Minibinder design against a bacterial MPN domain-containing protein

Target sequence: MSIMRLPSGLRVGVQLVRQGKAKYGISITNPGEVLKLLVCLQKQDREHFLTIHLDSRNQILGMETVSIGSLNYSIVHPRECFKASLLLNAASMILVHNHPSGSLEPSEEDVSLTKRMIQAGRLLGIEVLDHVIISGDGYMSFKEKQMMSA

Starting binder sequence: STEAEDEAEFQRDLAAIRAARTPEEMRALAVDIKRRVGERLKRNLPKNNRRLTQEKASALLDAMINAFV

A model of the two together, with the target as the first chain:
Amino acid sequence: MSIMRLPSGLRVGVQLVRQGKAKYGISITNPGEVLKLLVCLQKQDREHFLTIHLDSRNQILGMETVSIGSLNYSIVHPRECFKASLLLNAASMILVHNHPSGSLEPSEEDVSLTKRMIQAGRLLGIEVLDHVIISGDGYMSFKEKQMMSA
Amino acid sequence: STEAEDEAEFQRDLAAIRAARTPEEMRALAVDIKRRVGERLKRNLPKNNRRLTQEKASALLDAMINAFV
């Protein structure tokens, strides 16, 4: 499965279902479930940026690591993030990254990227449901903080 | 041939992307492209045909994003 990738150094059992045809599996309906799925990100010493691709029933179709290391937002770009969603025929996507520092505060770049991703998702008919920041202190959800406006 | 048909379809999709004038037109095209790519990738394609399908889908995505994002 060329679309699904596990981040380097992660030891998470990520459920990969058949491309474009999820019969059942892990569904995600709130950001706490994202943390439970990706608890391994709480202890990573580098920033990982991931996309989770969902069907219309919020079941995971696949997950892709887009970047590892200091986030470079010229590399984390809508065209790189939406490739897997297009190939999986996903209905929606969740953005996830971790802060090794422990901070849950989004940077200005995080906010700007999220707005661009929301706009691209509206264009492509692949809704960006949330952006979740994970750290040793827990998680921060853009949706819970009402920051999903673009 | 199916390869020639696939290439012609790809060129038509590129032309339609270039012709779209509103975000609404682009979304309708994107939804249709996404559906057709998904249907093709459900098939048990030879490895090279699968790779080419993915490459063309990525090129269409780039074109759509460059036009409106």
């Amino acid at each position: 499965m060329s679309i699904m990738r596990l981040p380097s150094g992660l030891r998470v059992g990520v459920q990969l279902v058949r491309q474009g045809k999820a019969k059942y599996g892990i569904s995600i309906t709130n950001p706490g479930e994202v943390l439970k799925l990706l608890v391994c990100l709480q202890k990573q010493d580098r920033e990982h940026f991931l996309t989770i691709h969902l069907d219309s029933r919020n079941q995971i179709l696949g997950m892709e690591t887009v970047s590892i290391g200091s986030l470079n937002y010229s590399i984390v770009h809508p065209r790189e993030c939406f490739k897997a969603s297009l190939l999986l025929n996903a209905a929606s996507m969740i953005l996830v990254h971790n802060h090794p520092s422990g901070s849950l505060e989004p940077s200005e770049e995080d906010v700007s990227l999220t707005k661009r991703m929301i706009q691209a998702g509206r264009l492509l008919g692949i809704e960006v449901l949330d952006h979740v920041i994970i750290s040793g202190d827990g998680y921060m959800s853009f949706k819970e903080k009402q920051m999903m406006s673009a | 041939s199916t390869e020639a048909e696939d290439e012609a379809e790809f060129q038509r999709d590129l032309a339609a992307i270039r012709a779209a004038r509103t975000p609404e037109e682009m979304r309708a095209l994107a939804v249709d492209i996404k559906r057709r790519v998904g249907e093709r990738l459900k098939r048990n394609l030879p490895k090279n045909n699968r790779r080419l399908t993915q490459e063309k889908a990525s090129a269409l995505l780039d074109a759509m994003i460059n036009a409106f994002v």

The site spans two helical stretches of the target, Pro78 to Leu87 and Arg122 to Leu124, and their adjoining loops. Its exposed leucines lie beside the basic Arg79 and Lys83. The binder meets it with helices 2 and 3, and all mutations are in the binder. Structures and binding changes alike come from prediction, not measurement.

1. The candidate combines p.Met26Tyr, p.Arg50Gln and p.Val69Tyr. Met26 in helix 2 rests on target Leu123, while Arg50 in helix 3 and terminal Val69 graze target Gln19 and Arg116, respectively. It is predicted to bind far worse than the starting design, with no reliable placement. Two bulky rings may crowd the interface.

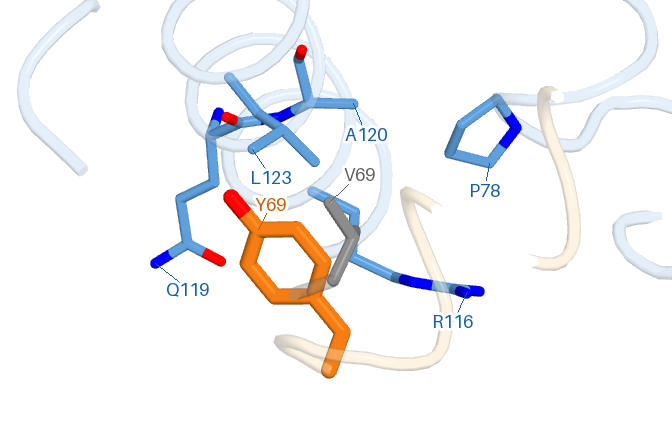
The p.Val69Tyr mutation near target Arg116, Gln119 and Leu123, with the old side chain gray, the new one orange and target residues blue. In every panel, a dashed line is a polar contact in that particular model; the discussion ignores those that don't recur across predictions.

2. Here p.Arg50Gln accompanies p.Ala30Glu and p.Asp62Asn. Ala30 in helix 2 sits against target Leu124, and Asp62 in helix 3 against target Arg79. Predicted binding is far worse, and the pose is uncertain. Burying a carboxylate against leucine could be costly, though that change is not isolated.

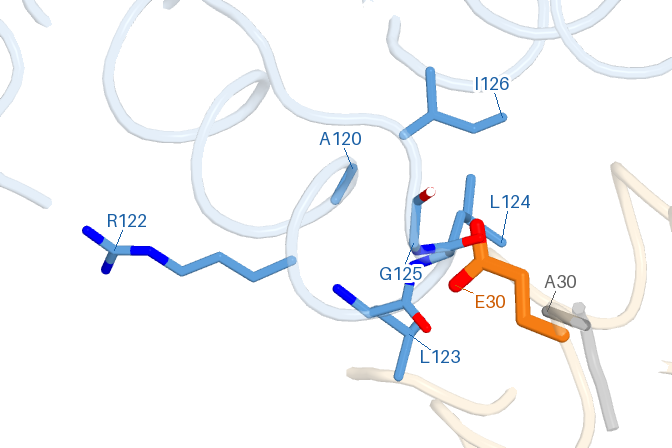
The p.Ala30Glu variant overlaid on the earlier pose, near target Leu123, Leu124 and Ile126.

3. In helix 3, p.Ser58Tyr and p.Asp62Gln replace residues that brush target Lys83 and contact target Arg79, respectively. The candidate is predicted to bind about as well, and the starting design stays. Tyr58 covers target Lys83 and Leu87, but Gln62 only skims Arg79. Binder Lys34 gains a hydrogen bond to target Asn89, while binder Ile65 leaves target Leu124. Gains and losses may cancel.

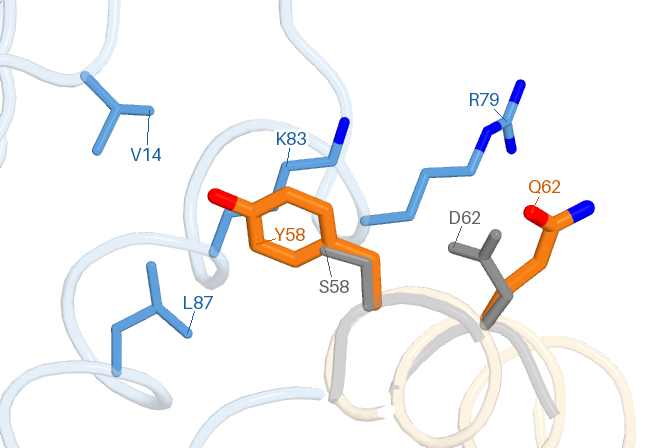
The p.Ser58Tyr and p.Asp62Gln mutations with target Arg79, Lys83 and Leu87.

4. The mutations are p.Pro46Val, p.Asn48Leu and p.Met64Leu. Loop residue Pro46 and helix 3 residues Asn48 and Met64 differ in role: only Met64 steadily touches the target, at Leu124. The model predicts far worse binding and cannot settle on a pose. Branched leucine may fit less well than flexible methionine, or the turn into helix 3 may be disturbed.

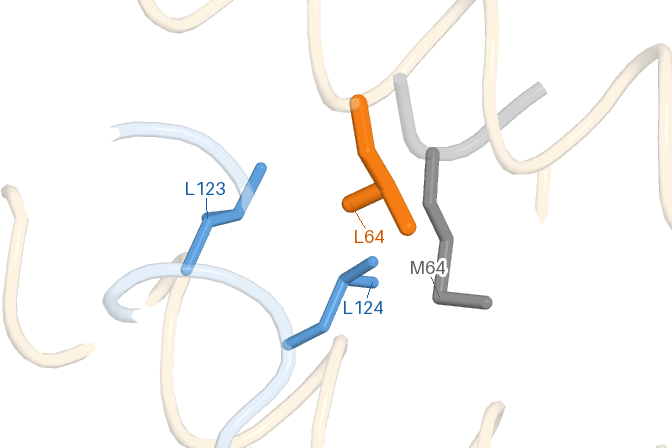
The p.Met64Leu mutation beside target Leu123 and Leu124.

5. Helix 2 receives p.Arg27Phe and p.Lys34Ile. Arg27 lies along target Arg122, Leu123 and Gly125, and Lys34 along target Leu86, Asn89 and Ile126. They hydrogen-bond to the backbones of Arg122 and Ala90, respectively. This pair is predicted to bind far worse, without a dependable pose. Neither new side chain can donate those bonds, a plausible cause.

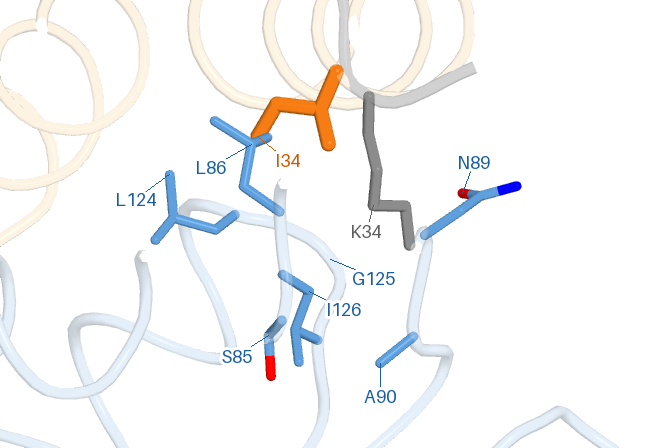
The p.Lys34Ile variant overlaid on the earlier pose, near target Leu86, Asn89 and Ala90.

6. With p.Leu41Gln and p.Phe68Ile, the candidate alters a helix 2 contact with target Leu87 and a helix 3 contact with target Leu123. Far worse binding is expected, and the placement is unresolved. A polar amide and a smaller side chain probably cover these leucines poorly.

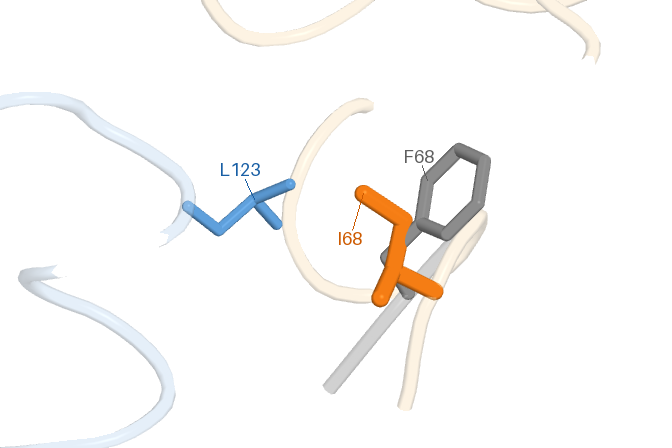
The p.Phe68Ile mutation beside target Leu123.

7. This candidate carries p.Val31Trp, p.Asp62Gln and p.Ile65Val. Val31 in helix 2 grazes target Leu124, Asp62 meets target Arg79, and Ile65 in helix 3 touches both, plus target Pro78. It is predicted to bind far worse, with no trustworthy pose. Since candidate 3 tolerates Gln62, suspicion falls more on the bulky tryptophan or the shorter valine.

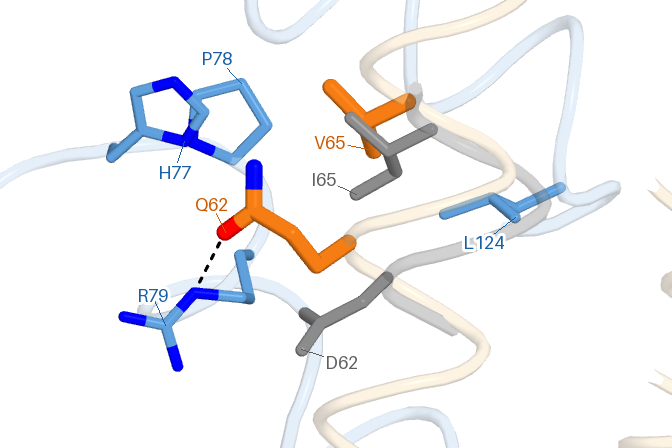
The p.Ile65Val and p.Asp62Gln mutations near target Pro78, Arg79 and Leu124.

8. Next, p.Asp62Ser and p.Met64Phe change helix 3 where it meets target Arg79 and Leu124. The prediction is far worse binding and an ill-defined complex. Together with candidate 4, this hints that position 64 needs a pliable side chain, although serine also removes a charge.

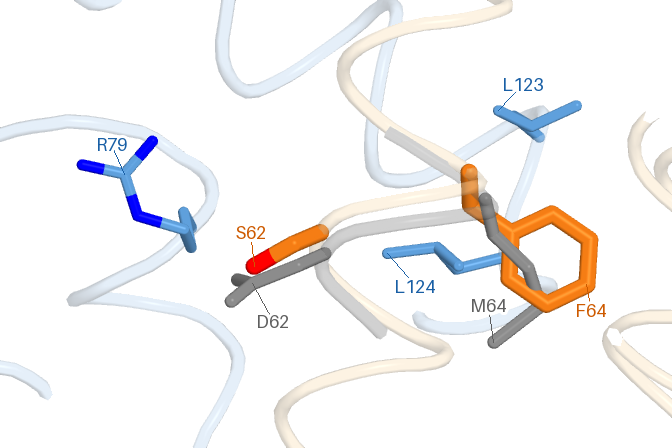
The p.Met64Phe and p.Asp62Ser mutations near target Arg79, Leu123 and Leu124.

9. Helix 3 takes p.Leu61Phe and p.Phe68Lys. Leu61 nestles among target Arg79, Phe82, Lys83 and Leu124, and Phe68 covers target Leu123. The candidate is predicted to bind far worse and finds no convincing position. A ring may overfill the hollow, and lysine puts charge on a nonpolar contact.

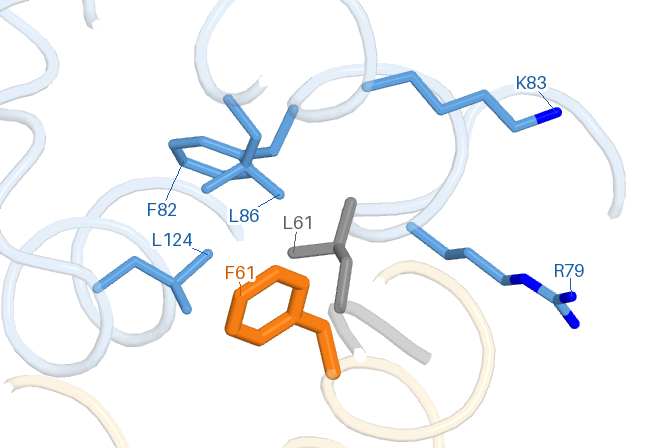
The p.Leu61Phe mutation among target Arg79, Phe82, Lys83 and Leu124.

10. The pair p.Arg50His and p.Ile65Gln alters a light touch on target Gln19 and firmer contacts with target Pro78, Arg79 and Leu124. Modelled binding is worse. The binder shifts, bringing its Leu61 against target Leu86. His50 has no steady partner and Gln65 only brushes Arg79, so lost nonpolar contact at position 65 is the likelier cause.

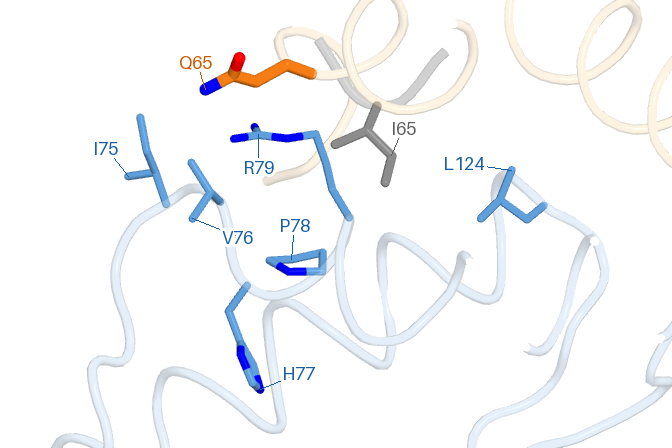
The p.Ile65Gln mutation near target Pro78, Arg79 and Leu124.

11. In p.Gln54Arg and p.Asp62Phe, the original helix 3 residues contact target Leu87 and Arg79, respectively. The candidate is predicted to bind worse. Both contacts persist, and binder Val69 reaches target Leu123, so contacts alone do not explain it. Added positive charge may suit this basic region poorly.

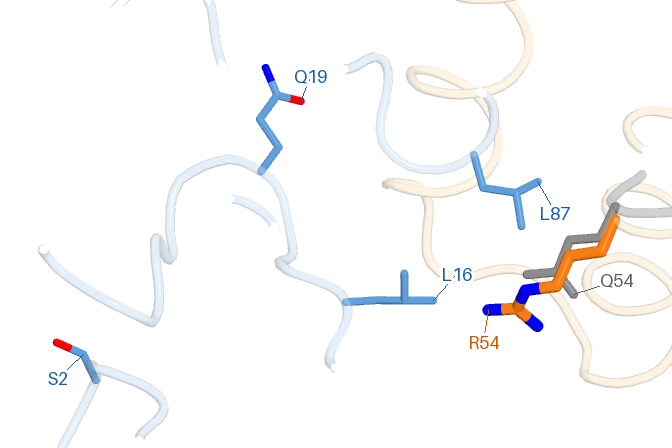
The p.Gln54Arg mutation near target Leu16, Gln19 and Leu87.

12. This candidate joins p.Ile17Leu, p.Pro23Asp and p.Lys34Tyr. Ile17 in helix 1 has no steady target contact, Pro23 in helix 2 skims target Leu123, and Lys34 bonds to the backbone of target Ala90. Binding is predicted to be far worse, with the pose in doubt. As in candidate 5, losing the slender, charged lysine may be responsible.

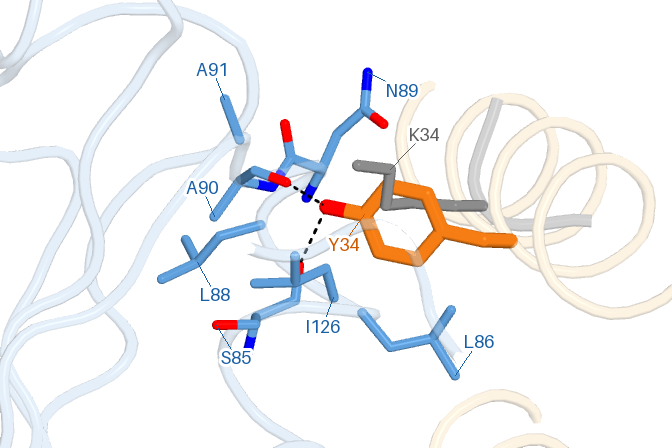
The p.Lys34Tyr mutation near target Leu86, Asn89 and Ala90.

13. The mutations are p.Leu41Ile, p.Gln54Asn and p.Phe68Ile. Leu41 and Gln54 both touch target Leu87, and Phe68 touches target Leu123. The model expects far worse binding and places the binder unreliably. All three replacements have less reach, which may leave these leucines uncovered.

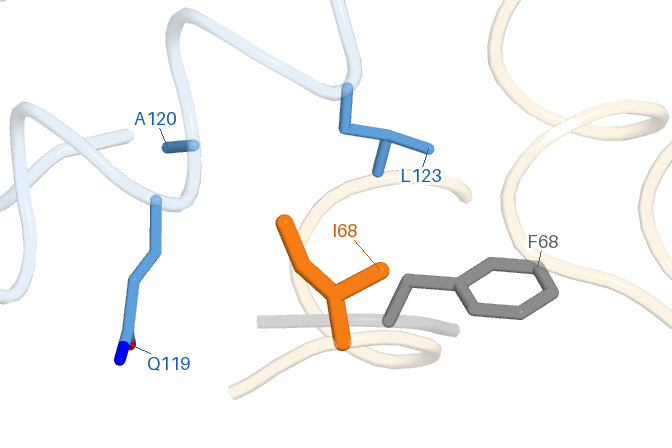
The p.Phe68Ile mutation near target Gln119, Ala120 and Leu123.

14. Here p.Arg35Gln and p.Gly38Ser, at helix 2 positions grazing target Asn89, join p.Gln54Glu, beside target Leu87. The candidate is predicted to bind better and becomes the best design so far, with all three carried forward. Ser38 now rests against Asn89, while Gln35 and Glu54 keep their predecessors' contacts. Closer fit and reduced positive charge may both help.

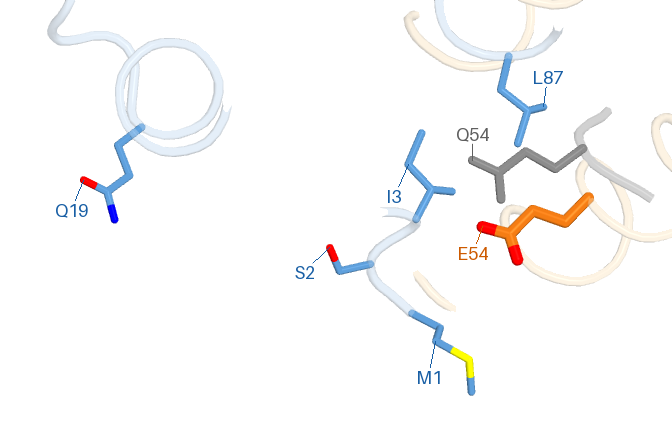
The p.Gln54Glu mutation near target Ser2, Gln19 and Leu87.

15. The new base receives p.Leu61Tyr and p.Ile65Gly. Leu61 contacts target Arg79, Phe82, Lys83, Leu86 and Leu124, and Ile65 contacts target Pro78 and Arg79. Against the best design so far, predicted binding is far worse, and no pose is credible. A ring at 61 may again be too large, while glycine removes a side chain and can destabilize the helix.

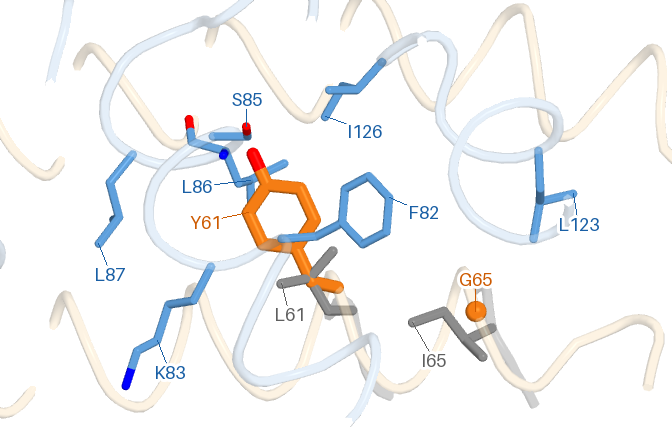
The p.Leu61Tyr and p.Ile65Gly variant overlaid on the earlier pose, near target Phe82, Lys83 and Leu86.

16. Helix 2 takes p.Pro23Lys and p.Leu41Phe, where Pro23 brushes target Leu123 and Leu41 leans on target Leu87. This candidate is predicted to bind better than the best design so far, and both mutations are kept. Lys23 lies against Leu123, and Phe41 retains Leu87. Binder Val37 reaches target Leu86, and binder Glu54 forms a salt bridge with target Lys83. Fuller coverage of the leucines probably contributes.

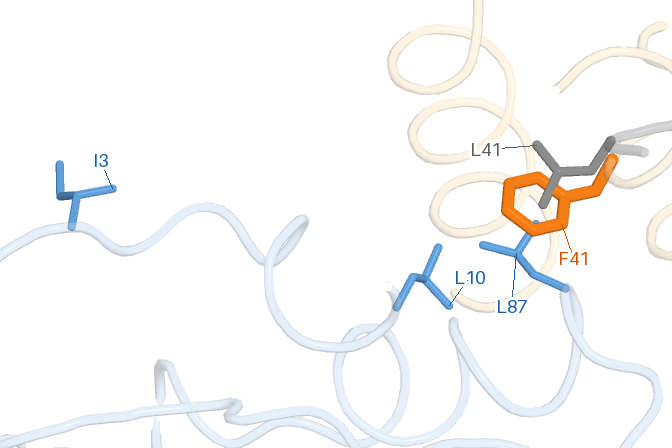
The p.Leu41Phe mutation near target Ile3, Leu10 and Leu87.

17. The candidate adds p.Pro46Thr and p.Val69Leu. Pro46 has no steady target contact, while Val69 by now touches target Gln119 and Leu123. Better binding is predicted, and both are carried forward. Thr46 stays clear of the target, and Leu69 adds target Ala120. Binder Val37 and Glu54 gain contact with target Leu87. The Glu54 salt bridge goes, as do binder Ser58's hydrogen bond to target Glu80 and binder Ile65's contact with target Leu124. Extra nonpolar contact may outweigh these losses.

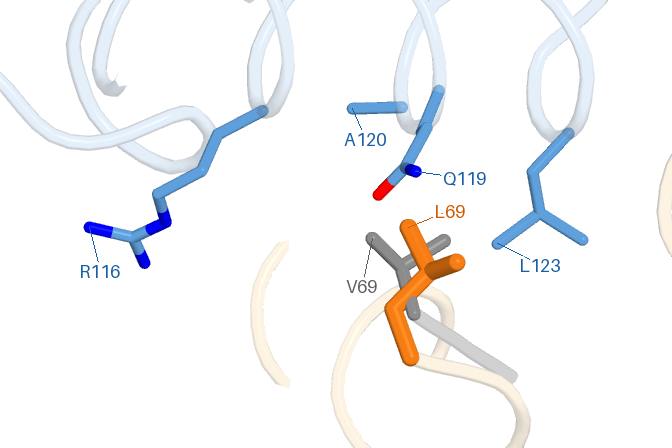
The p.Val69Leu mutation near target Gln119, Ala120 and Leu123.

Candidate 17 is the overall best, with a confidently modelled interface and far better predicted binding than the start. It accumulates the mutations of candidates 14, 16 and 17.

Final binder sequence: STEAEDEAEFQRDLAAIRAARTKEEMRALAVDIKQRVSERFKRNLTKNNRRLTEEKASALLDAMINAFL

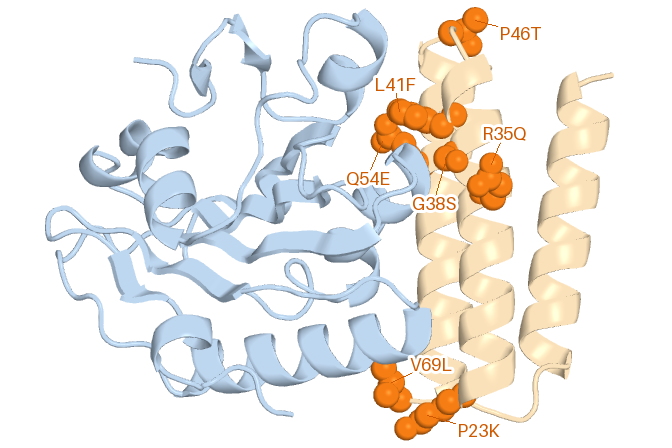
The final complex, with the target pale blue, the binder pale orange and side chains differing from the start as orange spheres.

The predictions favor close nonpolar coverage of the target's leucines, though no mutation is tested alone. Target Leu123 is surrounded by binder Lys23, Met26, Arg27, Phe68 and Leu69. Target Leu124 takes small Ala30, flexible Met64 and Leu61, while target Leu86 and Leu87 take Val37, with aromatic Phe41 on Leu87. Binder Ile65 covers target Pro78.

Around this core, the favored polar residues are binder Lys34, bonded to the target Ala90 backbone, and Gln35 and Ser38 at target Asn89, where Gln35 ends up hydrogen-bonded. Acidic residues appear to suit binder positions 54 and 62. Asp62 forms a salt bridge with target Arg79 in the final model, although glutamine is tolerated alongside Tyr58. Binder Arg50 remains near target Arg18, a possible repulsion.

The predictions argue against rings at binder positions 61 and 64, charge at 30, smaller or polar residues at 41, 65 and 68, and replacing Lys34.